# Mutational analysis of a nanobody designed against a probable Fe(2+)-trafficking protein

A loop methionine, contacted by several nanobody side chains at once, was the most distinctive residue of the site on the target, a probable Fe(2+)-trafficking protein from Gammaproteobacteria. The site also included neighbouring helices and a proline-rich loop.

Target sequence: MSRTVMCRLHKEELPGLAKPPFPGARGEDIFQNISQKAWDEWQHHQTMIINERHLNMMDAKDRKYLMGEMDKYFAGEEFEQAEGYVPPSE

Starting nanobody: QVQLVESGGGLVQAGGSLRLSCAASGYISSINVMGWYRQAPGKERELVAGILISIDKLYYADSVKGRFTISRDNAKNTVYLQMNSLKPEDTAVYYCAAINLGSPEADYWGQGTQVTVSS

This is the structural model for those sequences.
Amino acid sequence: MSRTVMCRLHKEELPGLAKPPFPGARGEDIFQNISQKAWDEWQHHQTMIINERHLNMMDAKDRKYLMGEMDKYFAGEEFEQAEGYVPPSE
Amino acid sequence: QVQLVESGGGLVQAGGSLRLSCAASGYISSINVMGWYRQAPGKERELVAGILISIDKLYYADSVKGRFTISRDNAKNTVYLQMNSLKPEDTAVYYCAAINLGSPEADYWGQGTQVTVSS
């Protein structure tokens, strides 16, 4: 039985990750607030970014760029809700 | 948490070949990229070759393209670097690396294996 979290991206209780995906505050935030579903969707999106941008994941600049995209991906709905965006449902 | 065991370095004549191995163990589900960097005396560590595990995307430094081949054995969590047509300029300590794309703090490095190419 997997644990559940209130998923930041999907706004509902969903199964969470079994462990933080990596150490540190960023990994802990994902562990507490991002569902396995959202994490898997990010993995797919990450692959698309790597291919579209021709990133070299052995290059520190490209790794930093990708980490920035991850942070935006998991914060995207919060940004939209905070800056004058009004969701259709309320 | 991740341990990397390198092997296969040594002394070889110019034009020769070597095959490096790096076996990963421990918390390997957190690893996104495995590969090789090298460092010659007095120089900065530089990329040699790597694999993005999820899609087997390969990376090579320009200086080794066509001569070096990186591969992976999924069942053994091991990467290999086949080094052909070796040059004295390839002389360096070769480091295996395991990289997590979400956190630089989760990078793991082997102890390094010396490759020496005599002219």
């Amino acid at each position: 039985m997997s644990r559940t979290v209130m998923c930041r991206l999907h706004k509902e209780e969903l199964p969470g990750l079994a462990k933080p995906p990596f150490p540190g505050a960023r990994g802990e935030d994902i562990f507490q607030n991002i569902s396995q579903k959202a994490w898997d969707e990010w993995q797919h999106h990450q692959t698309m970014i790597i291919n579209e941008r021709h990133l070299n994941m052995m290059d520190a600049k490209d790794r930093k760029y990708l980490m920035g995209e991850m942070d935006k991906y998991f914060a995207g709905e919060e940004f939209e809700q905070a800056e004058g965006y009004v969701p259709p449902s309320e | 948490q991740v341990q990397l065991v390198e092997s296969g370095g040594g002394l070889v004549q110019a034009g020769g070949s070597l095959r490096l191995s790096c076996a990963a163990s421990g918390y390997i589900s957190s690893i996104n990229v495995m590969g090789w960097y090298r460092q010659a005396p007095g120089k900065e560590r530089e990329l040699v070759a790597g694999i993005l595990i999820s899609i087997d995307k390969l990376y090579y430094a320009d200086s080794v393209k066509g001569r070096f081949t990186i591969s992976r054995d999924n069942a053994k969590n091991t990467v290999y670097l086949q080094m052909n047509s070796l040059k004295p300029e390839d002389t360096a300590v070769y480091y295996c690396a395991a990289i997590n794309l979400g956190s630089p703090e989760a990078d793991y490095w082997g102890q390094g294996t010396q490759v020496t190419v005599s002219s």

Residues were numbered sequentially along each chain, without an antibody numbering scheme. Each variant was built on, and compared with, the best design up to that point, called the template. All structures and effects on binding were computed rather than measured, and may be mistaken.

## 1. G35M

The CDR1 mutation G35M was predicted to be deleterious. Gly35 had only grazed target Met58, whereas methionine packed against it. However, framework Tyr37 lost both its packing on Met58 and its hydrogen bond to that residue's backbone. Despite new contacts elsewhere, the added bulk probably disrupted an existing fit.

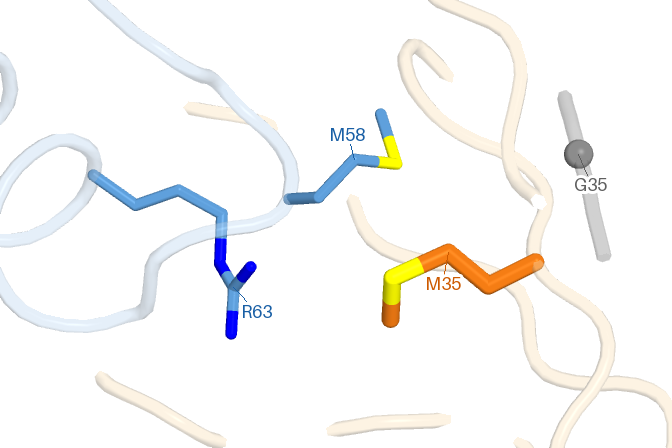
G35M beside target Met58 and Arg63, with the old side chain in gray, the new one in orange and target residues in blue. These views use one predicted model apiece and draw its polar contacts as dashes; the description keeps to bonds found in a majority of the models.

## 2. N100F

N100F, in CDR3, scored above the template. Asn100 had packed on target Phe22, and phenylalanine extended this contact to Pro23. An aromatic ring plausibly suited these nonpolar rings better than an amide did. Binder Ser29 also gained a hydrogen bond to target Lys19, although binder Val33 and Lys57 lost packing contacts. This variant became the template.

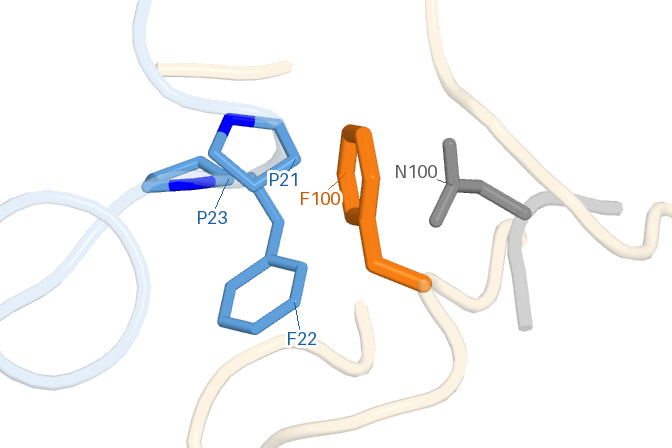
N100F with target Pro21, Phe22 and Pro23.

## 3. S30R

S30R, in CDR1, was predicted to be neutral and was not kept. Like serine, arginine made only marginal contact with target Pro21. The hydrogen bond from binder Ser29 to target Lys19 disappeared without evident cost, suggesting that it contributed little.

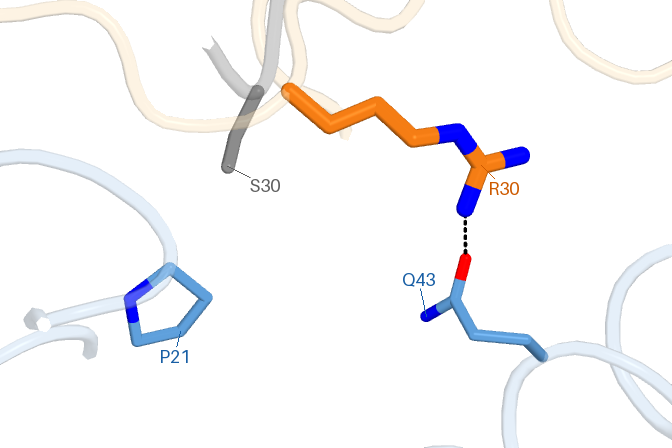
S30R with target Pro21 and Gln43.

## 4. S29G/I99V

The double mutant S29G/I99V was a poorer predicted binder than the template. In CDR1, glycine gave up the hydrogen bond to target Lys19 and merely brushed Lys19 and Pro21. In CDR3, the smaller valine still packed on target Arg63. Greater loop flexibility or looser packing could have been responsible, but the mutations were not tested separately.

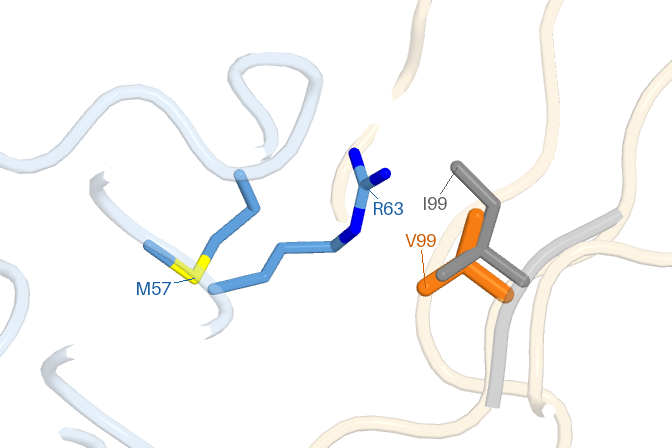
I99V with target Met57 and Arg63.

## 5. S30G/D107E

S30G/D107E was predicted to be beneficial. Glycine removed the faint contact between CDR1 residue 30 and target Pro21, while Glu107 in CDR3 maintained the salt bridge that aspartate had made with target Arg63. The longer acid may have reached Arg63 more comfortably, although the gain could not be assigned to either mutation. Both joined N100F in the template.

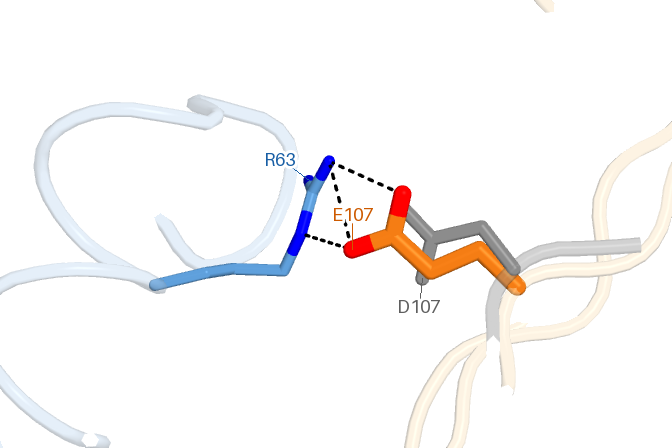
D107E with target Arg63.

## 6. S103A

S103A, in CDR3, scored below the template. Serine had packed on target Phe22 and Arg26, and alanine retained only the Phe22 contact. A small polar group may have been a better neighbour for the charged arginine than a methyl group.

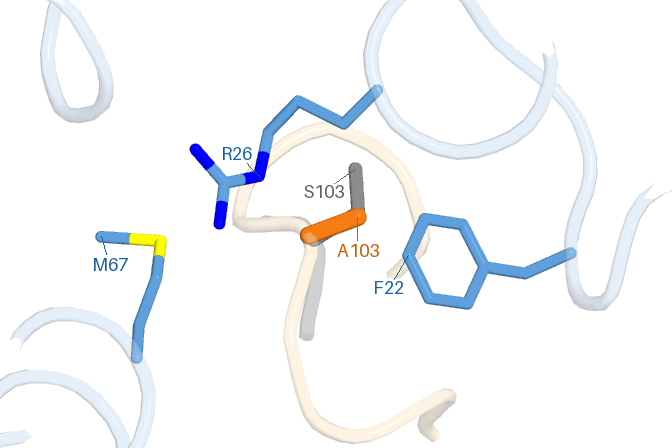
S103A with target Phe22, Arg26 and Met67.

## 7. E105N

The CDR3 mutation E105N scored level with the template, which was retained. Glutamate had lain at the fringe of target Arg26, and asparagine made no persistent contact. The negative charge at this position therefore appeared dispensable.

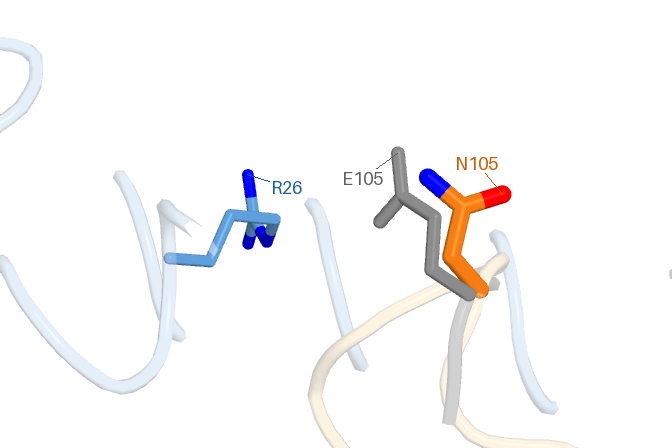
E105N with target Arg26.

## 8. Y59H

Y59H, in CDR2, gave a poorer predicted binder. Tyrosine had hydrogen-bonded to the backbone of target Leu55 and packed along Asn56, Met57 and Met58. Histidine packed on Asn56 and hydrogen-bonded to it, but reached neither methionine. The smaller, more polar ring was probably unable to cover this largely hydrophobic loop.

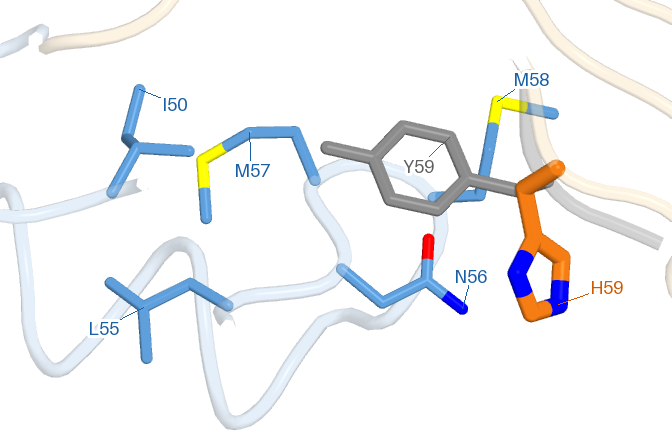
Y59H with target Ile50, Leu55, Asn56, Met57 and Met58.

## 9. N32D

With N32D in CDR1, the design scored above the template. Asparagine had brushed Gln43 and Gln46 on a target helix, and aspartate brushed only Gln43. These contacts did not explain the improvement. The mutation was carried forward alongside S30G, N100F and D107E.

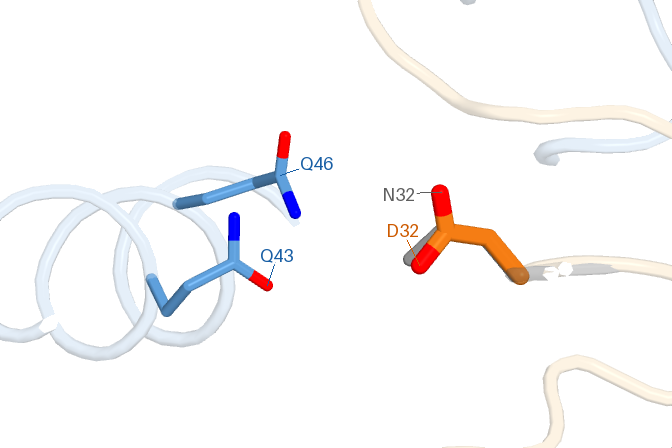
N32D with target Gln43 and Gln46.

## 10. F100R/E107A

F100R/E107A, a pair of CDR3 mutations, was predicted to be strongly deleterious. Arginine still packed on target Phe22 and Pro23, but placed a charge where an aromatic ring had been, and binder Tyr27 lost its contact with Pro23. Alanine abolished the salt bridge to target Arg63. Either change could have been costly, and their shares were not resolved.

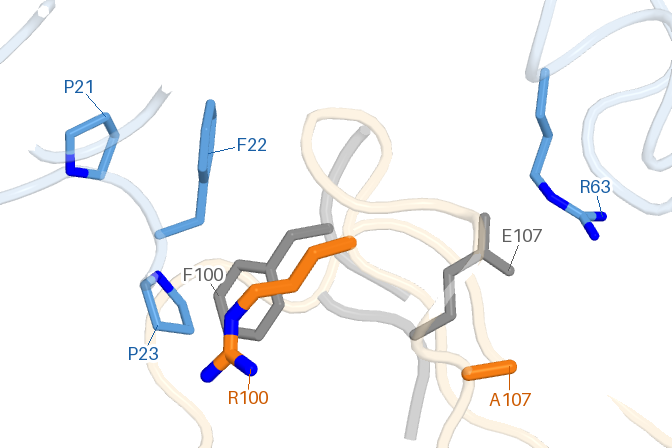
F100R/E107A with target Pro21, Phe22, Pro23 and Arg63.

## 11. S29D

The predicted effect of S29D was neutral, and it was not adopted. Aspartate replaced the serine's hydrogen bond to target Lys19 with packing and a salt bridge. At the edge of the site, this ion pair may have only repaid the cost of displacing water from the charges.

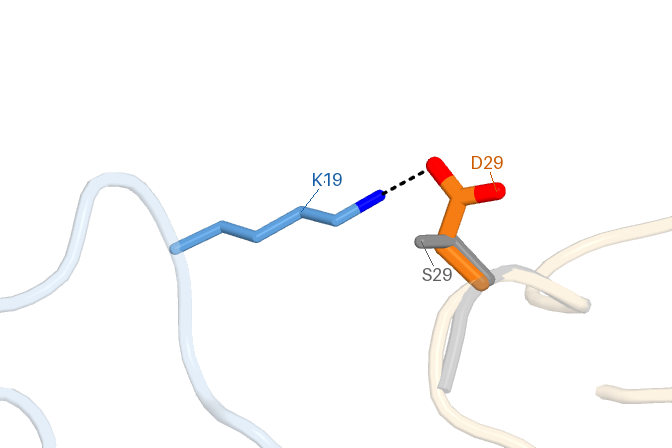
S29D with target Lys19.

## 12. L101F/S103D

L101F/S103D scored far below the template. In CDR3, Leu101 had packed on target Gln46, Met57 and Arg63. Phenylalanine kept Met57 and Arg63 but exchanged Gln46 for Leu66 and Met67, while binder Pro104 lost its packing on Met67. Asp103 left target Phe22 and only skimmed Pro23 and Gly24. The larger ring may have displaced the loop, although this variant alone could not separate the two mutations.

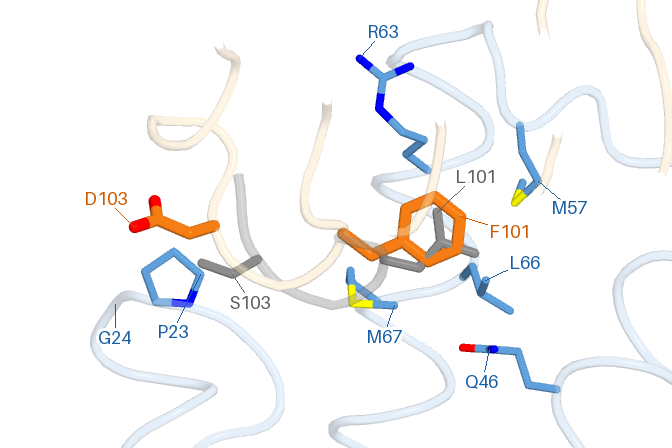
L101F/S103D with target Pro23, Gly24, Gln46, Met57, Arg63, Leu66 and Met67.

## 13. I53F

I53F, in CDR2, was predicted to be neutral and left the template unchanged. Neither isoleucine nor phenylalanine made steady contact with the target, so the added hydrophobic surface apparently had nothing to pack against.

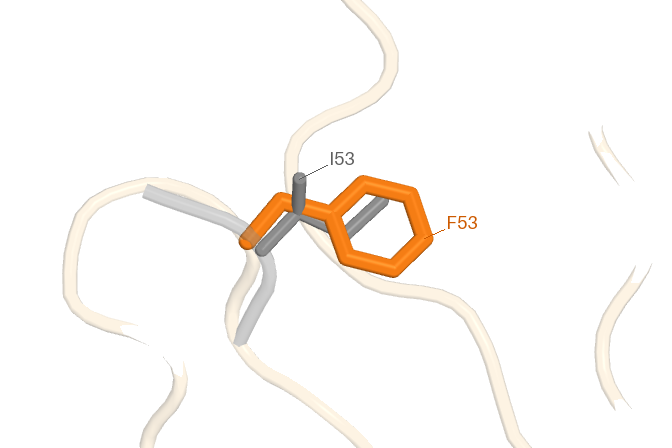
I53F, with no target residue close enough to be drawn.

## 14. G50Q

The CDR2 mutation G50Q produced a much poorer predicted binder. Glycine had lain just within reach of target Met58. With glutamine, the complex could not be modelled reliably, so no new contacts could be assigned. The side chain may have occupied space needed by the methionine.

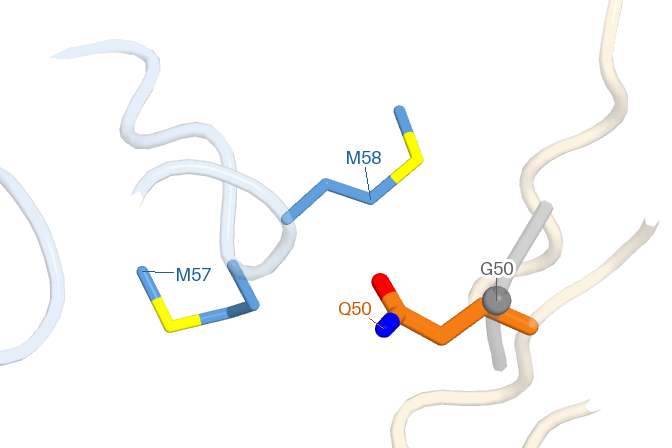
G50Q with target Met57 and Met58.

## 15. S29T

S29T scored about the same as the template and was set aside. Threonine packed on target Lys19 without the hydrogen bond that serine had made. Together with S29D, this suggested that the exact form of the Lys19 contact mattered little.

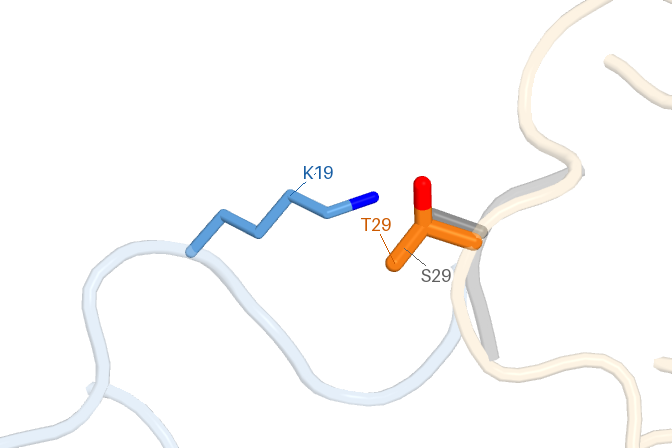
S29T with target Lys19.

## 16. S103Q

S103Q was predicted to be deleterious. Glutamine preserved the packing on target Phe22 and added a hydrogen bond to the backbone of Pro23, while binder Leu101 and Pro104 gained contacts with target Leu66 and Arg63, respectively. These gains did not account for the decline, though the longer side chain may have strained the fit of CDR3.

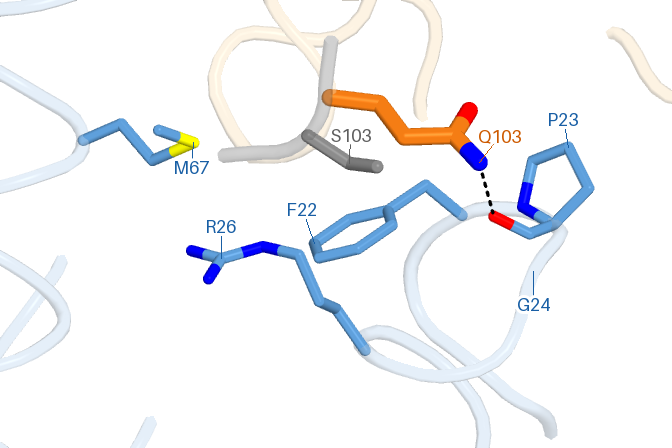
S103Q with target Phe22, Pro23, Gly24, Arg26 and Met67.

## 17. S29R/L52F

The combination S29R/L52F scored below the template. Arg29 packed on target Lys19 and hydrogen-bonded to it through its own backbone, bringing like charges close together. In CDR2, Phe52 packed on target Ile50 and Met57, as leucine had. Charge repulsion and crowding by the ring were both plausible causes, but neither mutation was isolated.

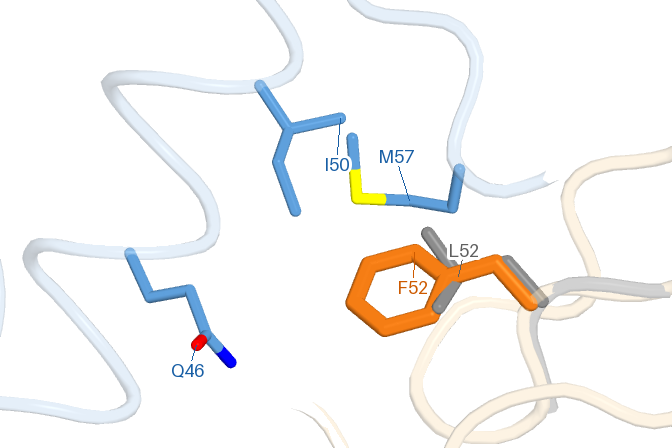
L52F with target Gln46, Ile50 and Met57.

## 18. S103D

On its own, S103D was predicted to be neutral, and it was not retained. Aspartate kept the packing on target Phe22 and also contacted Arg26. Given the alanine and glutamine results, the position appeared to prefer a short polar side chain. The large decline with L101F/S103D thus pointed to L101F, alone or in combination with the aspartate.

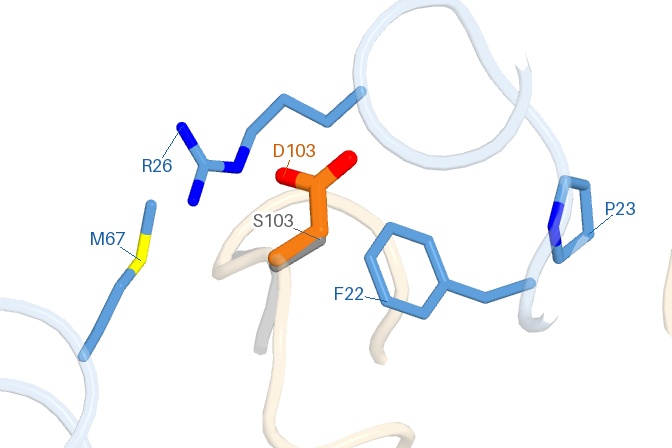
S103D with target Phe22, Pro23, Arg26 and Met67.

## 19. G50N

G50N scored far below the template. Asparagine, like glycine, scarcely contacted target Met58, but the surrounding packing changed. Binder Tyr59 lost target Met57 and Met58, and binder Leu52 lost Met57, although binder Ile99 gained contact with Met58. Together with G50Q, this suggested that there was too little room here for an amide side chain.

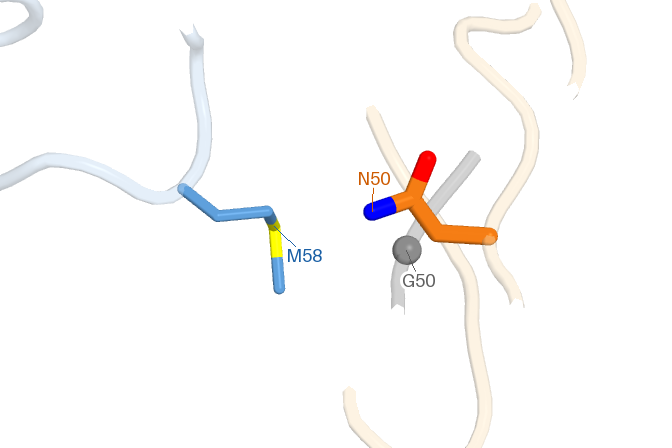
G50N with target Met58.

## Final design and requirements of the site

The best design carried S30G/N32D/N100F/D107E. It was a much better predicted binder than the starting nanobody, and its interface was modelled with confidence.

Final sequence: QVQLVESGGGLVQAGGSLRLSCAASGYISGIDVMGWYRQAPGKERELVAGILISIDKLYYADSVKGRFTISRDNAKNTVYLQMNSLKPEDTAVYYCAAIFLGSPEAEYWGQGTQVTVSS

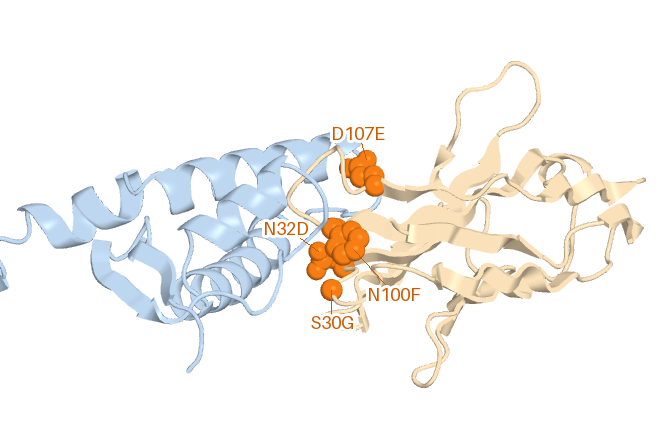
The final complex, with the target in pale blue, the binder in pale orange and side chains that differ from the start as orange spheres.

Around target Met58, the predictions favored an undisturbed cradle of binder Tyr37, Leu47 and Tyr59, with Tyr37 hydrogen-bonded to the methionine's backbone. They favored glycine at binder positions 35 and 50, and disfavored both filling that space and shrinking Tyr59 to histidine. Nearby, binder Leu52 and Leu101 provided aliphatic packing on target Met57, and variants with phenylalanine at either position scored lower, though each carried a second mutation.

In CDR3, the predictions favored an aromatic residue at position 100 against target Phe22 and Pro23, and a short polar residue at 103, either serine or aspartate. Every template also had an acid at 107 paired with target Arg63, and glutamate was preferred in combination with Gly30. Aspartate was favored at binder position 32 for reasons the contacts did not reveal. Single mutations at binder positions 29, 30, 53 and 105 made little predicted difference. Overall, the models favored nonpolar cover for the target's methionine and proline-rich loops and a negative charge beside Arg63, with no added bulk around Met58.